User: The target is LpdD from Lactiplantibacillus plantarum: MATFTTEQAGYQMQAILQVIGYDLLIVVTGGTNPHIGDVTTLTASTVPETVKFPSHDGRFHKDNFISERMAKRIQRYLAGSCTITAGIHVNQITKAQIAAAAPMTDDLSRQIISWLQAHPVQAEKPEYYGQDEQPR

The starting design is an 85-residue minibinder: QSEEDEVAAEDLRFFVFEAFYYIMDDLMAQQGVTQDLEEPAFRGFERLLRLARRWHRRRGGRVTVAELYDFVRNFARRFLRRLLQ

Predicted complex (target, then binder):
């Protein structure tokens, strides 16, 4: 499990990365009211797909752009499936804070990519009798 | 990040989405609107993004964070007013 942080314009985002075999679970939170607003799923070869949760108080879902942006940036580095949750909310958000969300997402994505390149997942192939071996 | 910084074309979709939805939440709270407007809001966002891209191009890509926020806010106010009629 690894933790990455980024801070701009007076607020922080955090990503927690858990490796499960070849697969990744990433939890992105930030701002004054962290939560789980959506789930984006992907592999290196699939189109990312998102499910959004209903808001607790009728507010709009904003988190999918963060998880989807991260998905697009990390996709080609994936060895297996990847699940990304996002839950970021900033009370009384400023224009500068809105503008910071994209580069903050990119910074977390870059840190995750660097970590993955430094900690490659060990791939085990199934052991078969080879194509040159036959039951006879 | 400063509100005087320019927003690049590649970041328009992300900024417009985040700004529109934060602004819509605030406007709805201020007016006591509790109706679920997620589906129409997304269609509104799609229209807004097309308008914002055309405007950004007409400005030669020289649009600040502050200018884009005001563009989004003005749209959101008109949009919510029409939606509630």
């Amino acid at each position: 499990m690894a933790t990455f942080t980024t801070e701009q314009a007076g607020y922080q985002m955090q990503a927690i990365l858990q490796v499960i075999g070849y697969d990744l679970l990433i939890v992105v939170t930030g701002g004054t009211n962290p939560h789980i607003g959506d789930v984006t799923t992907l592999t290196a070869s699939t189109v990312p797909e998102t499910v959004k949760f209903p808001s607790h108080d009728g507010r709009f879902h904003k988190d999918n752009f963060i998880s989807e942006r991260m998905a697009k940036r990390i996709q080609r580095y994936l060895a297996g499936s990847c699940t990304i949750t996002a839950g970021i909310h900033v009370n009384q958000i400023t224009k500068a804070q809105i503008a910071a969300a994209a580069p903050m997402t990119d910074d977390l994505s870059r840190q995750i990519i660097s970590w993955l390149q430094a900690h490659p997942v060990q791939a085990e192939k199934p052991e078969y009798y080879g194509q040159d071996e036959q039951p006879r | 990040q400063s509100e005087e910084d320019e927003v690049a074309a590649e970041d328009l979709r992300f900024f417009v989405f985040e700004a529109f939805y934060y602004i819509m939440d605030d406007l709805m709270a201020q007016q006591g609107v509790t109706q679920d407007l997620e589906e129409p809001a997304f269609r509104g966002f799609e229209r807004l993004l097309r308008l914002a891209r055309r405007w950004h191009r007409r400005r030669g890509g020289r649009v600040t964070v502050a200018e884009l926020y005001d563009f989004v806010r003005n749209f959101a106010r008109r949009f919510l007013r029409r939606l509630l009629q």

How does it sit on the target?

Model: Mostly along its first helix. Binder F14, F15 and A19 cover a hydrophobic patch that includes target F65, I66, I98 and A101. Binder Y21, Y22 and D25 reach the target's loops around F60, K62 and V90, while V65 and Y69 in helix 3 rest against target K95. The structures, and every gain, loss or neutral effect described here, are computational estimates, not measurements.

User: Binder Q1 touches target A100, E18 grazes the surface, Y22 hydrogen-bonds to target V90, and D25 pairs with target K62. Do Q1W, E18W, Y22H and D25A leave affinity intact?

Model: No, predicted affinity drops. Both tryptophans add packing, but H22 loses the hydrogen bond and A25 the salt bridge. The extra bulk may not compensate for those polar contacts.

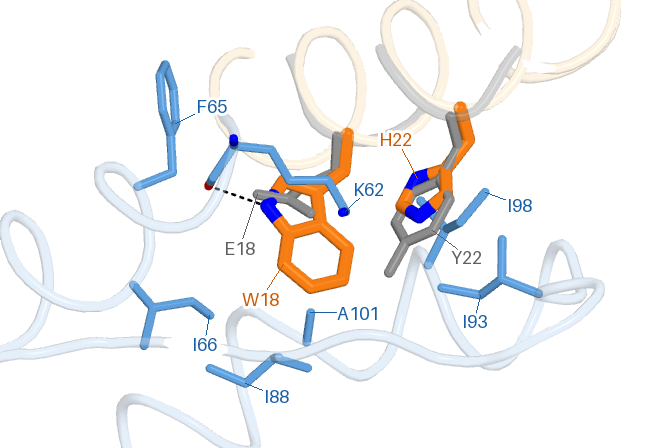
E18W and Y22H near target K62 and I93, with old side chains gray, new ones orange and target residues blue. Here and below, any dashes link polar atoms that lie close in one sampled model; the discussion ignores those that don't recur across predictions.

User: Binder D11 pairs with target R69, Y21 meets target F60 and K62, V65 touches target K95, and D70 skims it. Is binding preserved, improved or reduced following D11E, Y21V, V65L and D70Q?

Model: Reduced, in the prediction, so the start stays. E11, V21 and L65 keep their partners, but binder D25 and E38 lose salt bridges to target K62 and K52, suggesting an indirect cost.

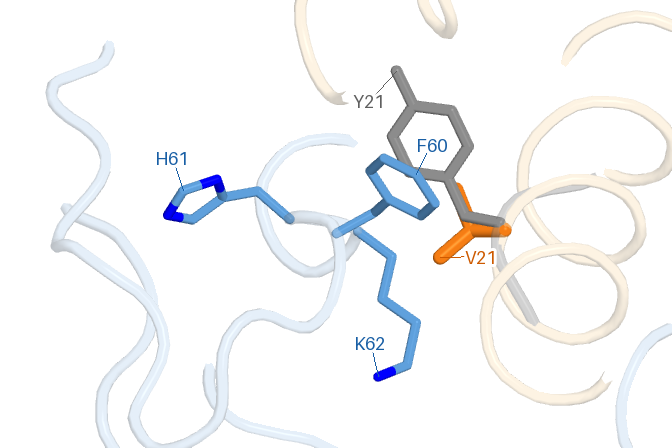
Y21V beside target F60, H61 and K62.

User: In helix 1, F17 lies against target K62 and F65, and M28 against target F60. Could F17G and M28K give a tighter hold?

Model: Yes, a far tighter predicted hold, making this the best design so far. K28 hydrogen-bonds to the backbone of target G58, and binder E18 and Y21 settle onto target F65. Removing the ring may let the helix sit closer, though neither change is tested alone.

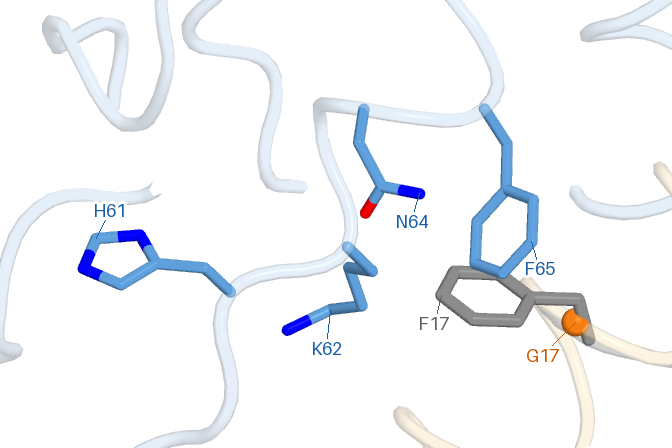
F17G beside target K62, N64 and F65.

User: Binder R13 now pairs with target E68, E18 touches target K62 and F65, and D25 and K28 hold the target's F60 loop. If R13K, E18L, D25E and K28M were the only differences, would binding remain the same?

Model: Yes, it is computed to stay about the same, and nothing carries forward. E25 repeats the aspartate's contacts. The links to target E68 and G58 disappear, so they seem dispensable here.

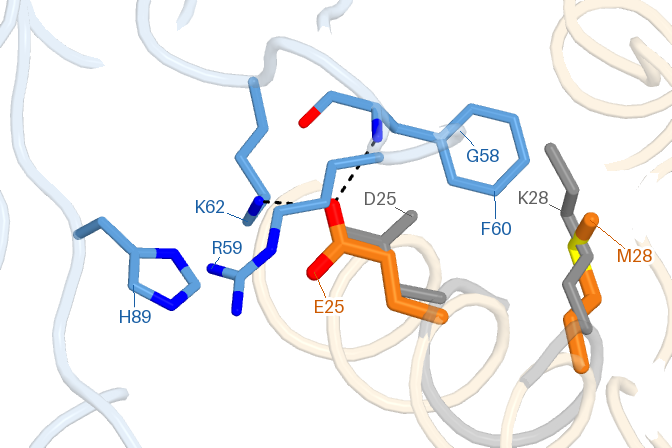
D25E and K28M near target G58, F60 and K62.

User: Binder R13 also leans on target F65, which G17 hardly reaches. Do R13G and G17W leave affinity intact?

Model: No, modelled affinity drops. W17 contacts target K62, N64 and F65, but binder E18 and Y21 come off that phenylalanine, and D25 loses its salt bridge. The ring may crowd out its neighbors, although losing the arginine could also matter.

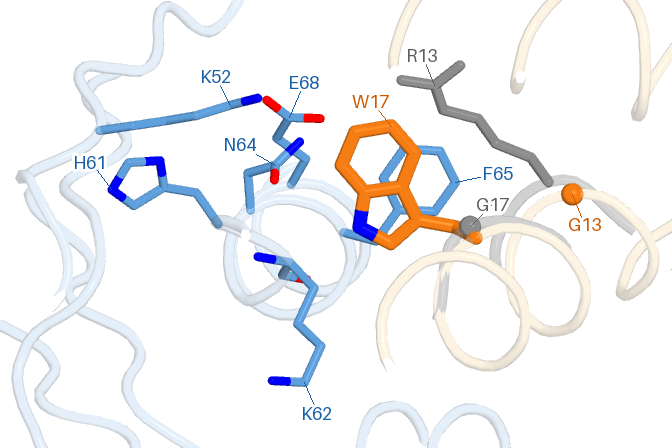
G17W and R13G near target K62, F65 and E68.

User: In helix 3, V65 touches target K95 and A99, and Y69 touches target K95 and I98. Is binding preserved, improved or reduced following V65N and Y69Q?

Model: Greatly reduced, by prediction, with no reliable placement of the binder. There are no trustworthy new contacts to read, but polar amides are plausibly poor cover for this largely nonpolar surface.

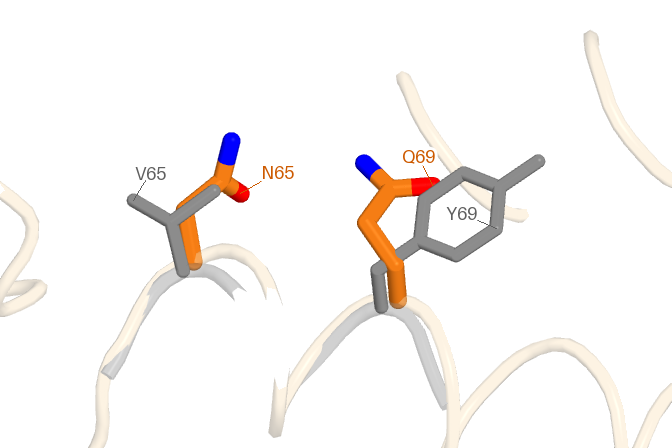
V65N and Y69Q, with the earlier binder overlaid on the new pose.

User: Could E18L, D25E and K28M, replacing residues that touch target F60 or K62, tighten the hold alongside R43E, away from the interface?

Model: No, the predicted hold stays similar, and the variant is set aside. E25 again bonds to the backbone of target F60 and pairs with target K62, suggesting either acid fits. E43 makes no lasting contact.

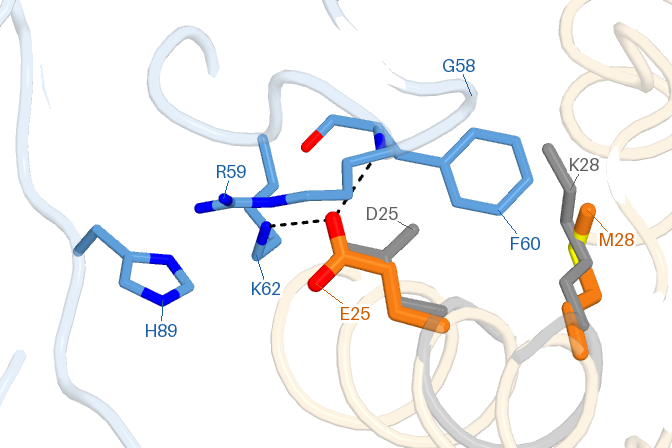
D25E and K28M beside target R59, F60 and K62.

User: Binder F14 and F15 cover the hydrophobic patch, while D25 and A41 touch target F60. With only F14Y, F15Y, D25Q and A41W changed, would binding remain the same?

Model: No, it is predicted to fall sharply, and the pose becomes uncertain. Buried hydroxyls, a lost charge or crowding by tryptophan could each contribute.

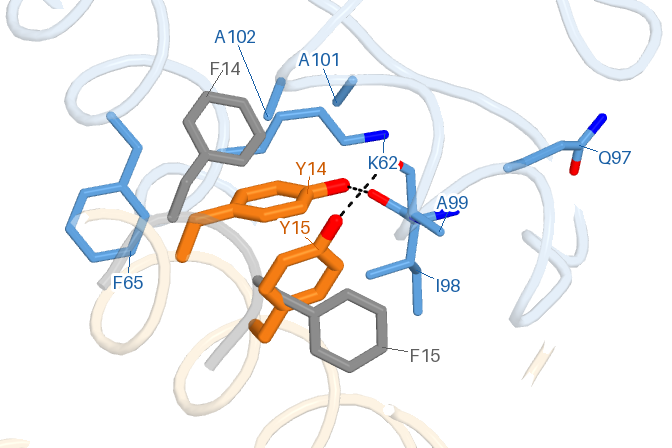
F14Y and F15Y near target F65, I98 and A101.

User: Binder loop residue L37 touches target F60, and V65 meets target K95 and A99. Could L37F and V65I give a tighter hold?

Model: No, the modelled hold stays similar, and neither is kept. F37 only brushes target F60. I65 retains both partners, as might be expected of another branched, nonpolar side chain.

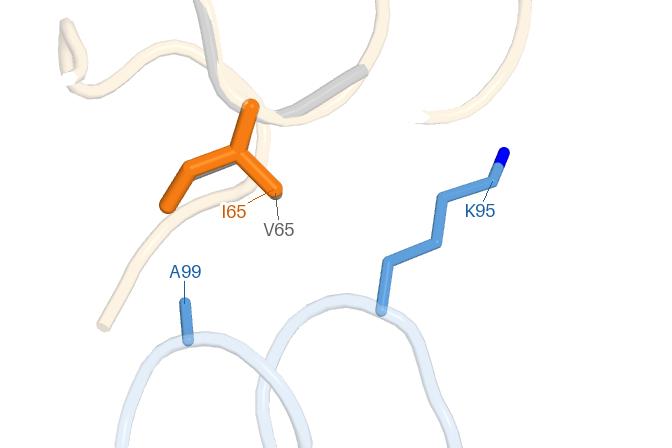
V65I against target K95 and A99.

User: In the best design so far, Q1, E4 and F42 have no stable target contacts, while E18 lies against target K62 and F65. Do Q1V, E4N, E18L and F42E leave affinity intact?

Model: Predicted affinity actually rises slightly, and all four carry forward. V1 reaches target A99 and A100, L18 keeps the glutamate's partners, and N4 and E42 stay free. Added nonpolar packing may help, but no single change can take the credit.

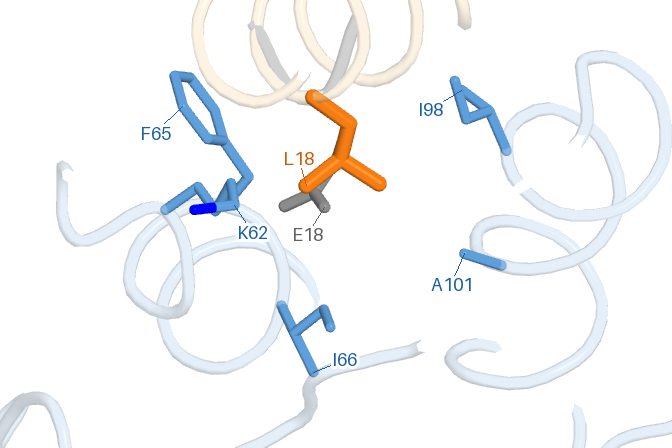
E18L near target K62, F65 and I98.

User: Binder F14 sits among target F65, I66, R69, A101 and A102, and K28 bonds to target G58. Is binding preserved, improved or reduced following F14L and K28M?

Model: Improved, in the prediction, so this becomes the best design so far. L14 keeps the nonpolar partners, and M28 rests on target F60. Binder E10 gains a backbone hydrogen bond to target R69, and D11 reaches target A102. The smaller leucine may let the helix settle, though its effect is not separated from methionine's.

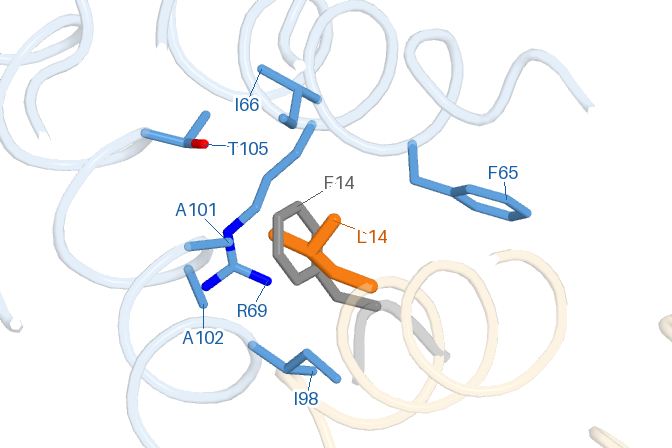
F14L among target F65, I66, A101 and A102.

User: Binder Y21 touches target F60, K62 and F65, while N4, E6 and P40 are off the interface. If N4E, E6L, Y21G and P40E were the only differences, would binding remain the same?

Model: Yes, predicted binding is roughly unchanged, and none is adopted. G21 gives up most of the packing, but binder E38 switches from target K52 to H61, perhaps compensating.

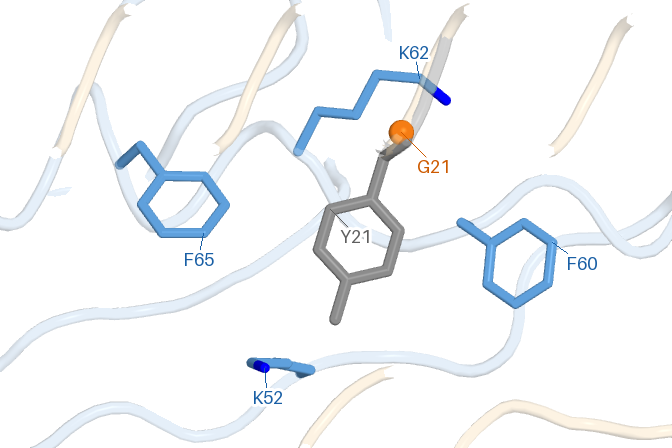
Y21G near target F60, K62 and F65.

User: Binder D11 and R13 form salt bridges with target R69 and E68, respectively. Do D11N and R13K leave affinity intact?

Model: Yes, computed affinity is about intact, with no gain to carry forward. N11 hydrogen-bonds to target R69, and K13 still touches target F65 despite the like charge of target K72 nearby. Neither salt bridge appears essential.

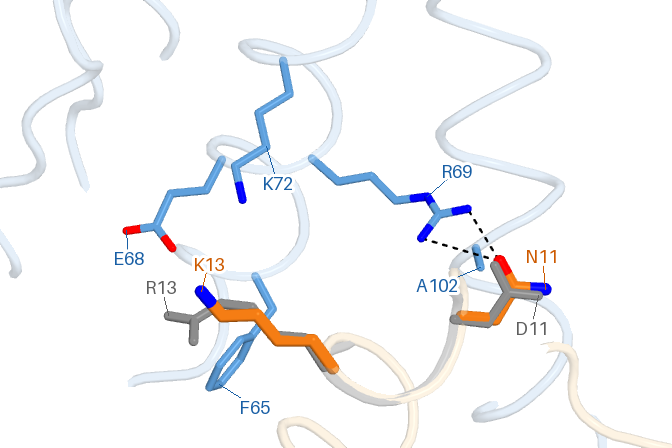
R13K and D11N near target E68, R69 and K72.

User: Binder L18 touches target K62, and A41 touches target F60. Could L18Q and A41V give a tighter hold?

Model: No, the expected hold stays similar, so the design is unchanged. Both keep their partners, and Q18 adds a hydrogen bond to the backbone of target K62. That may be offset by binder E38 and E42 losing salt bridges to target K52.

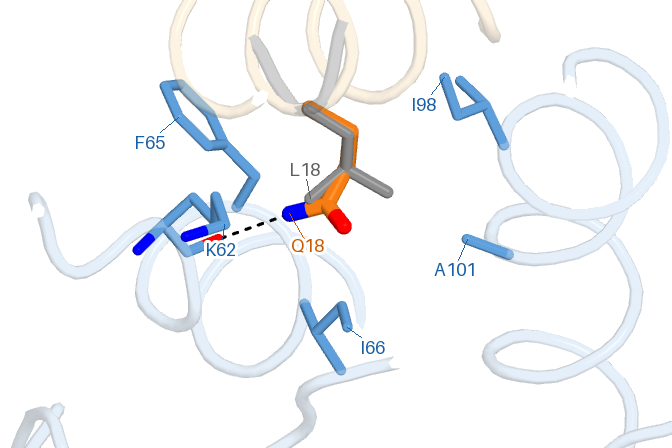
L18Q beside target K62, F65 and I66.

User: Binder E3 and R13 pair with target K95 and E68, Y21 lies on the target's F60 loop, and Y69 touches target K95 and I98. With only E3W, R13W, Y21L and Y69N changed, would binding remain the same?

Model: No, it is predicted to decrease. L21 keeps its contacts, but the tryptophans cannot form salt bridges, N69 leaves target I98, and binder Y22 loses its bond to target V90. Any of these losses could contribute.

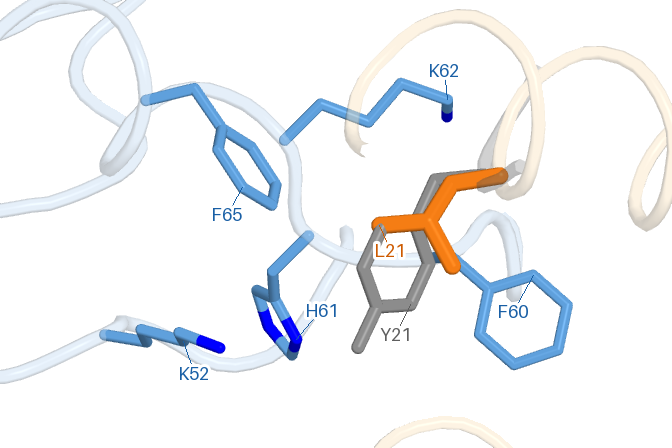
Y21L against target F60, K62 and F65.

User: What about just N4E, off the interface, and Y21G, removing the ring from target F60, K62 and F65? Is affinity left intact?

Model: Yes, modelled affinity is about level, and the pair is not kept. G21 scarcely reaches the target, and binder E38 again turns to target H61. The tyrosine seems less important than its contacts suggest.

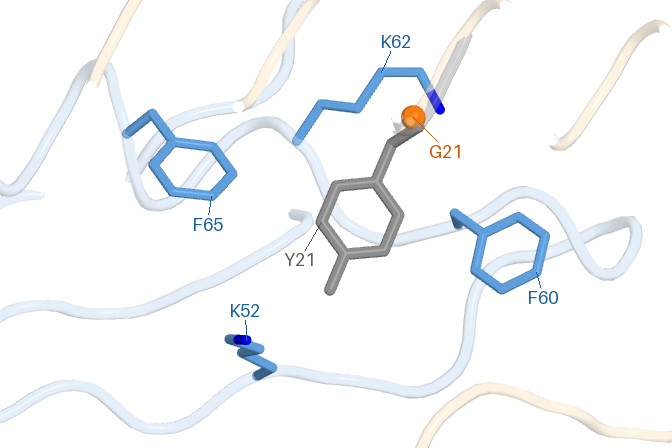
Y21G with target K52, F60, K62 and F65.

User: Binder Y22 touches target K62 and I93 and bonds to the backbone of target V90, while M24 rests on target F60. Is binding preserved, improved or reduced following Y22F and M24E?

Model: Reduced, according to the prediction. F22 keeps the packing but lacks the hydroxyl for the hydrogen bond, and E24 puts a charge against target F60. Either could explain the decline.

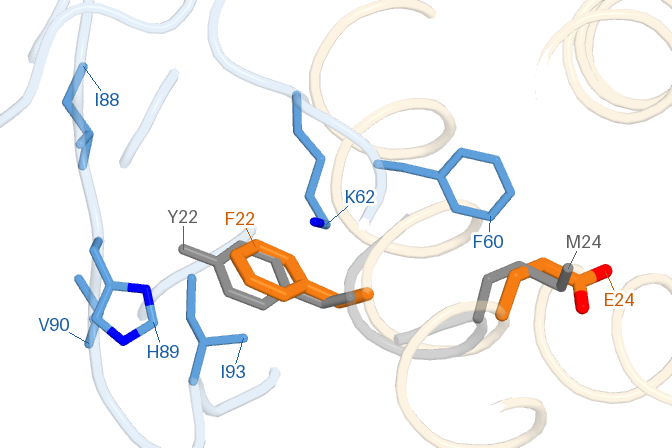
Y22F and M24E near target F60, V90 and I93.

User: Which design is best overall?

Model: The one carrying Q1V, E4N, F14L, F17G, E18L and F42E, with methionine restored at 28. It is predicted to bind far better than the start, with a confidently modelled interface.

Its sequence is: VSENDEVAAEDLRLFVGLAFYYIMDDLMAQQGVTQDLEEPAERGFERLLRLARRWHRRRGGRVTVAELYDFVRNFARRFLRRLLQ

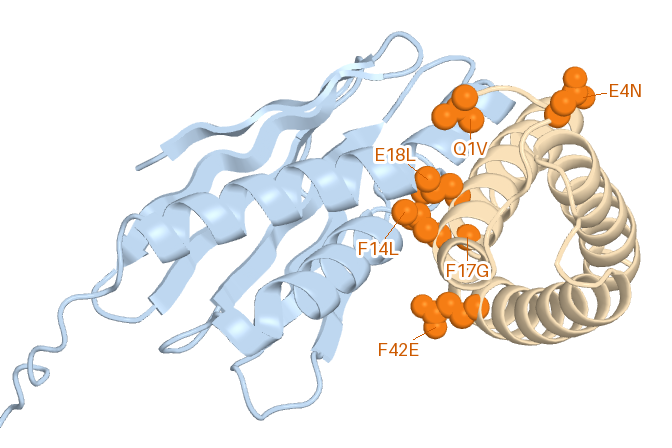
The final complex, with the target pale blue, the binder pale orange and side chains that differ from the start as orange spheres.

User: What does this target want from a binder?

Model: The predictions favor a first helix that covers the target's F65 and I98 patch without excess bulk, with leucine at binder position 14, phenylalanine at 15 and glycine at 17. Toward the target's loops, they favor tyrosine at 22 to bond with target V90, methionine at 24 against target F60, and either acid at 25 to engage target F60 and K62. In helix 3, they favor valine or isoleucine at 65 and tyrosine at 69, covering target K95, I98 and A99.

There is more freedom at binder positions 11, 13, 18, 21 and 28. Predicted binding is poorer in variants with tryptophan at 17 or 18, no hydroxyl at 22 or no charge at 25. It falls most in those with amides at both 65 and 69, or tyrosines at 14 and 15. Because changes come in groups, these preferences for individual positions remain inferences.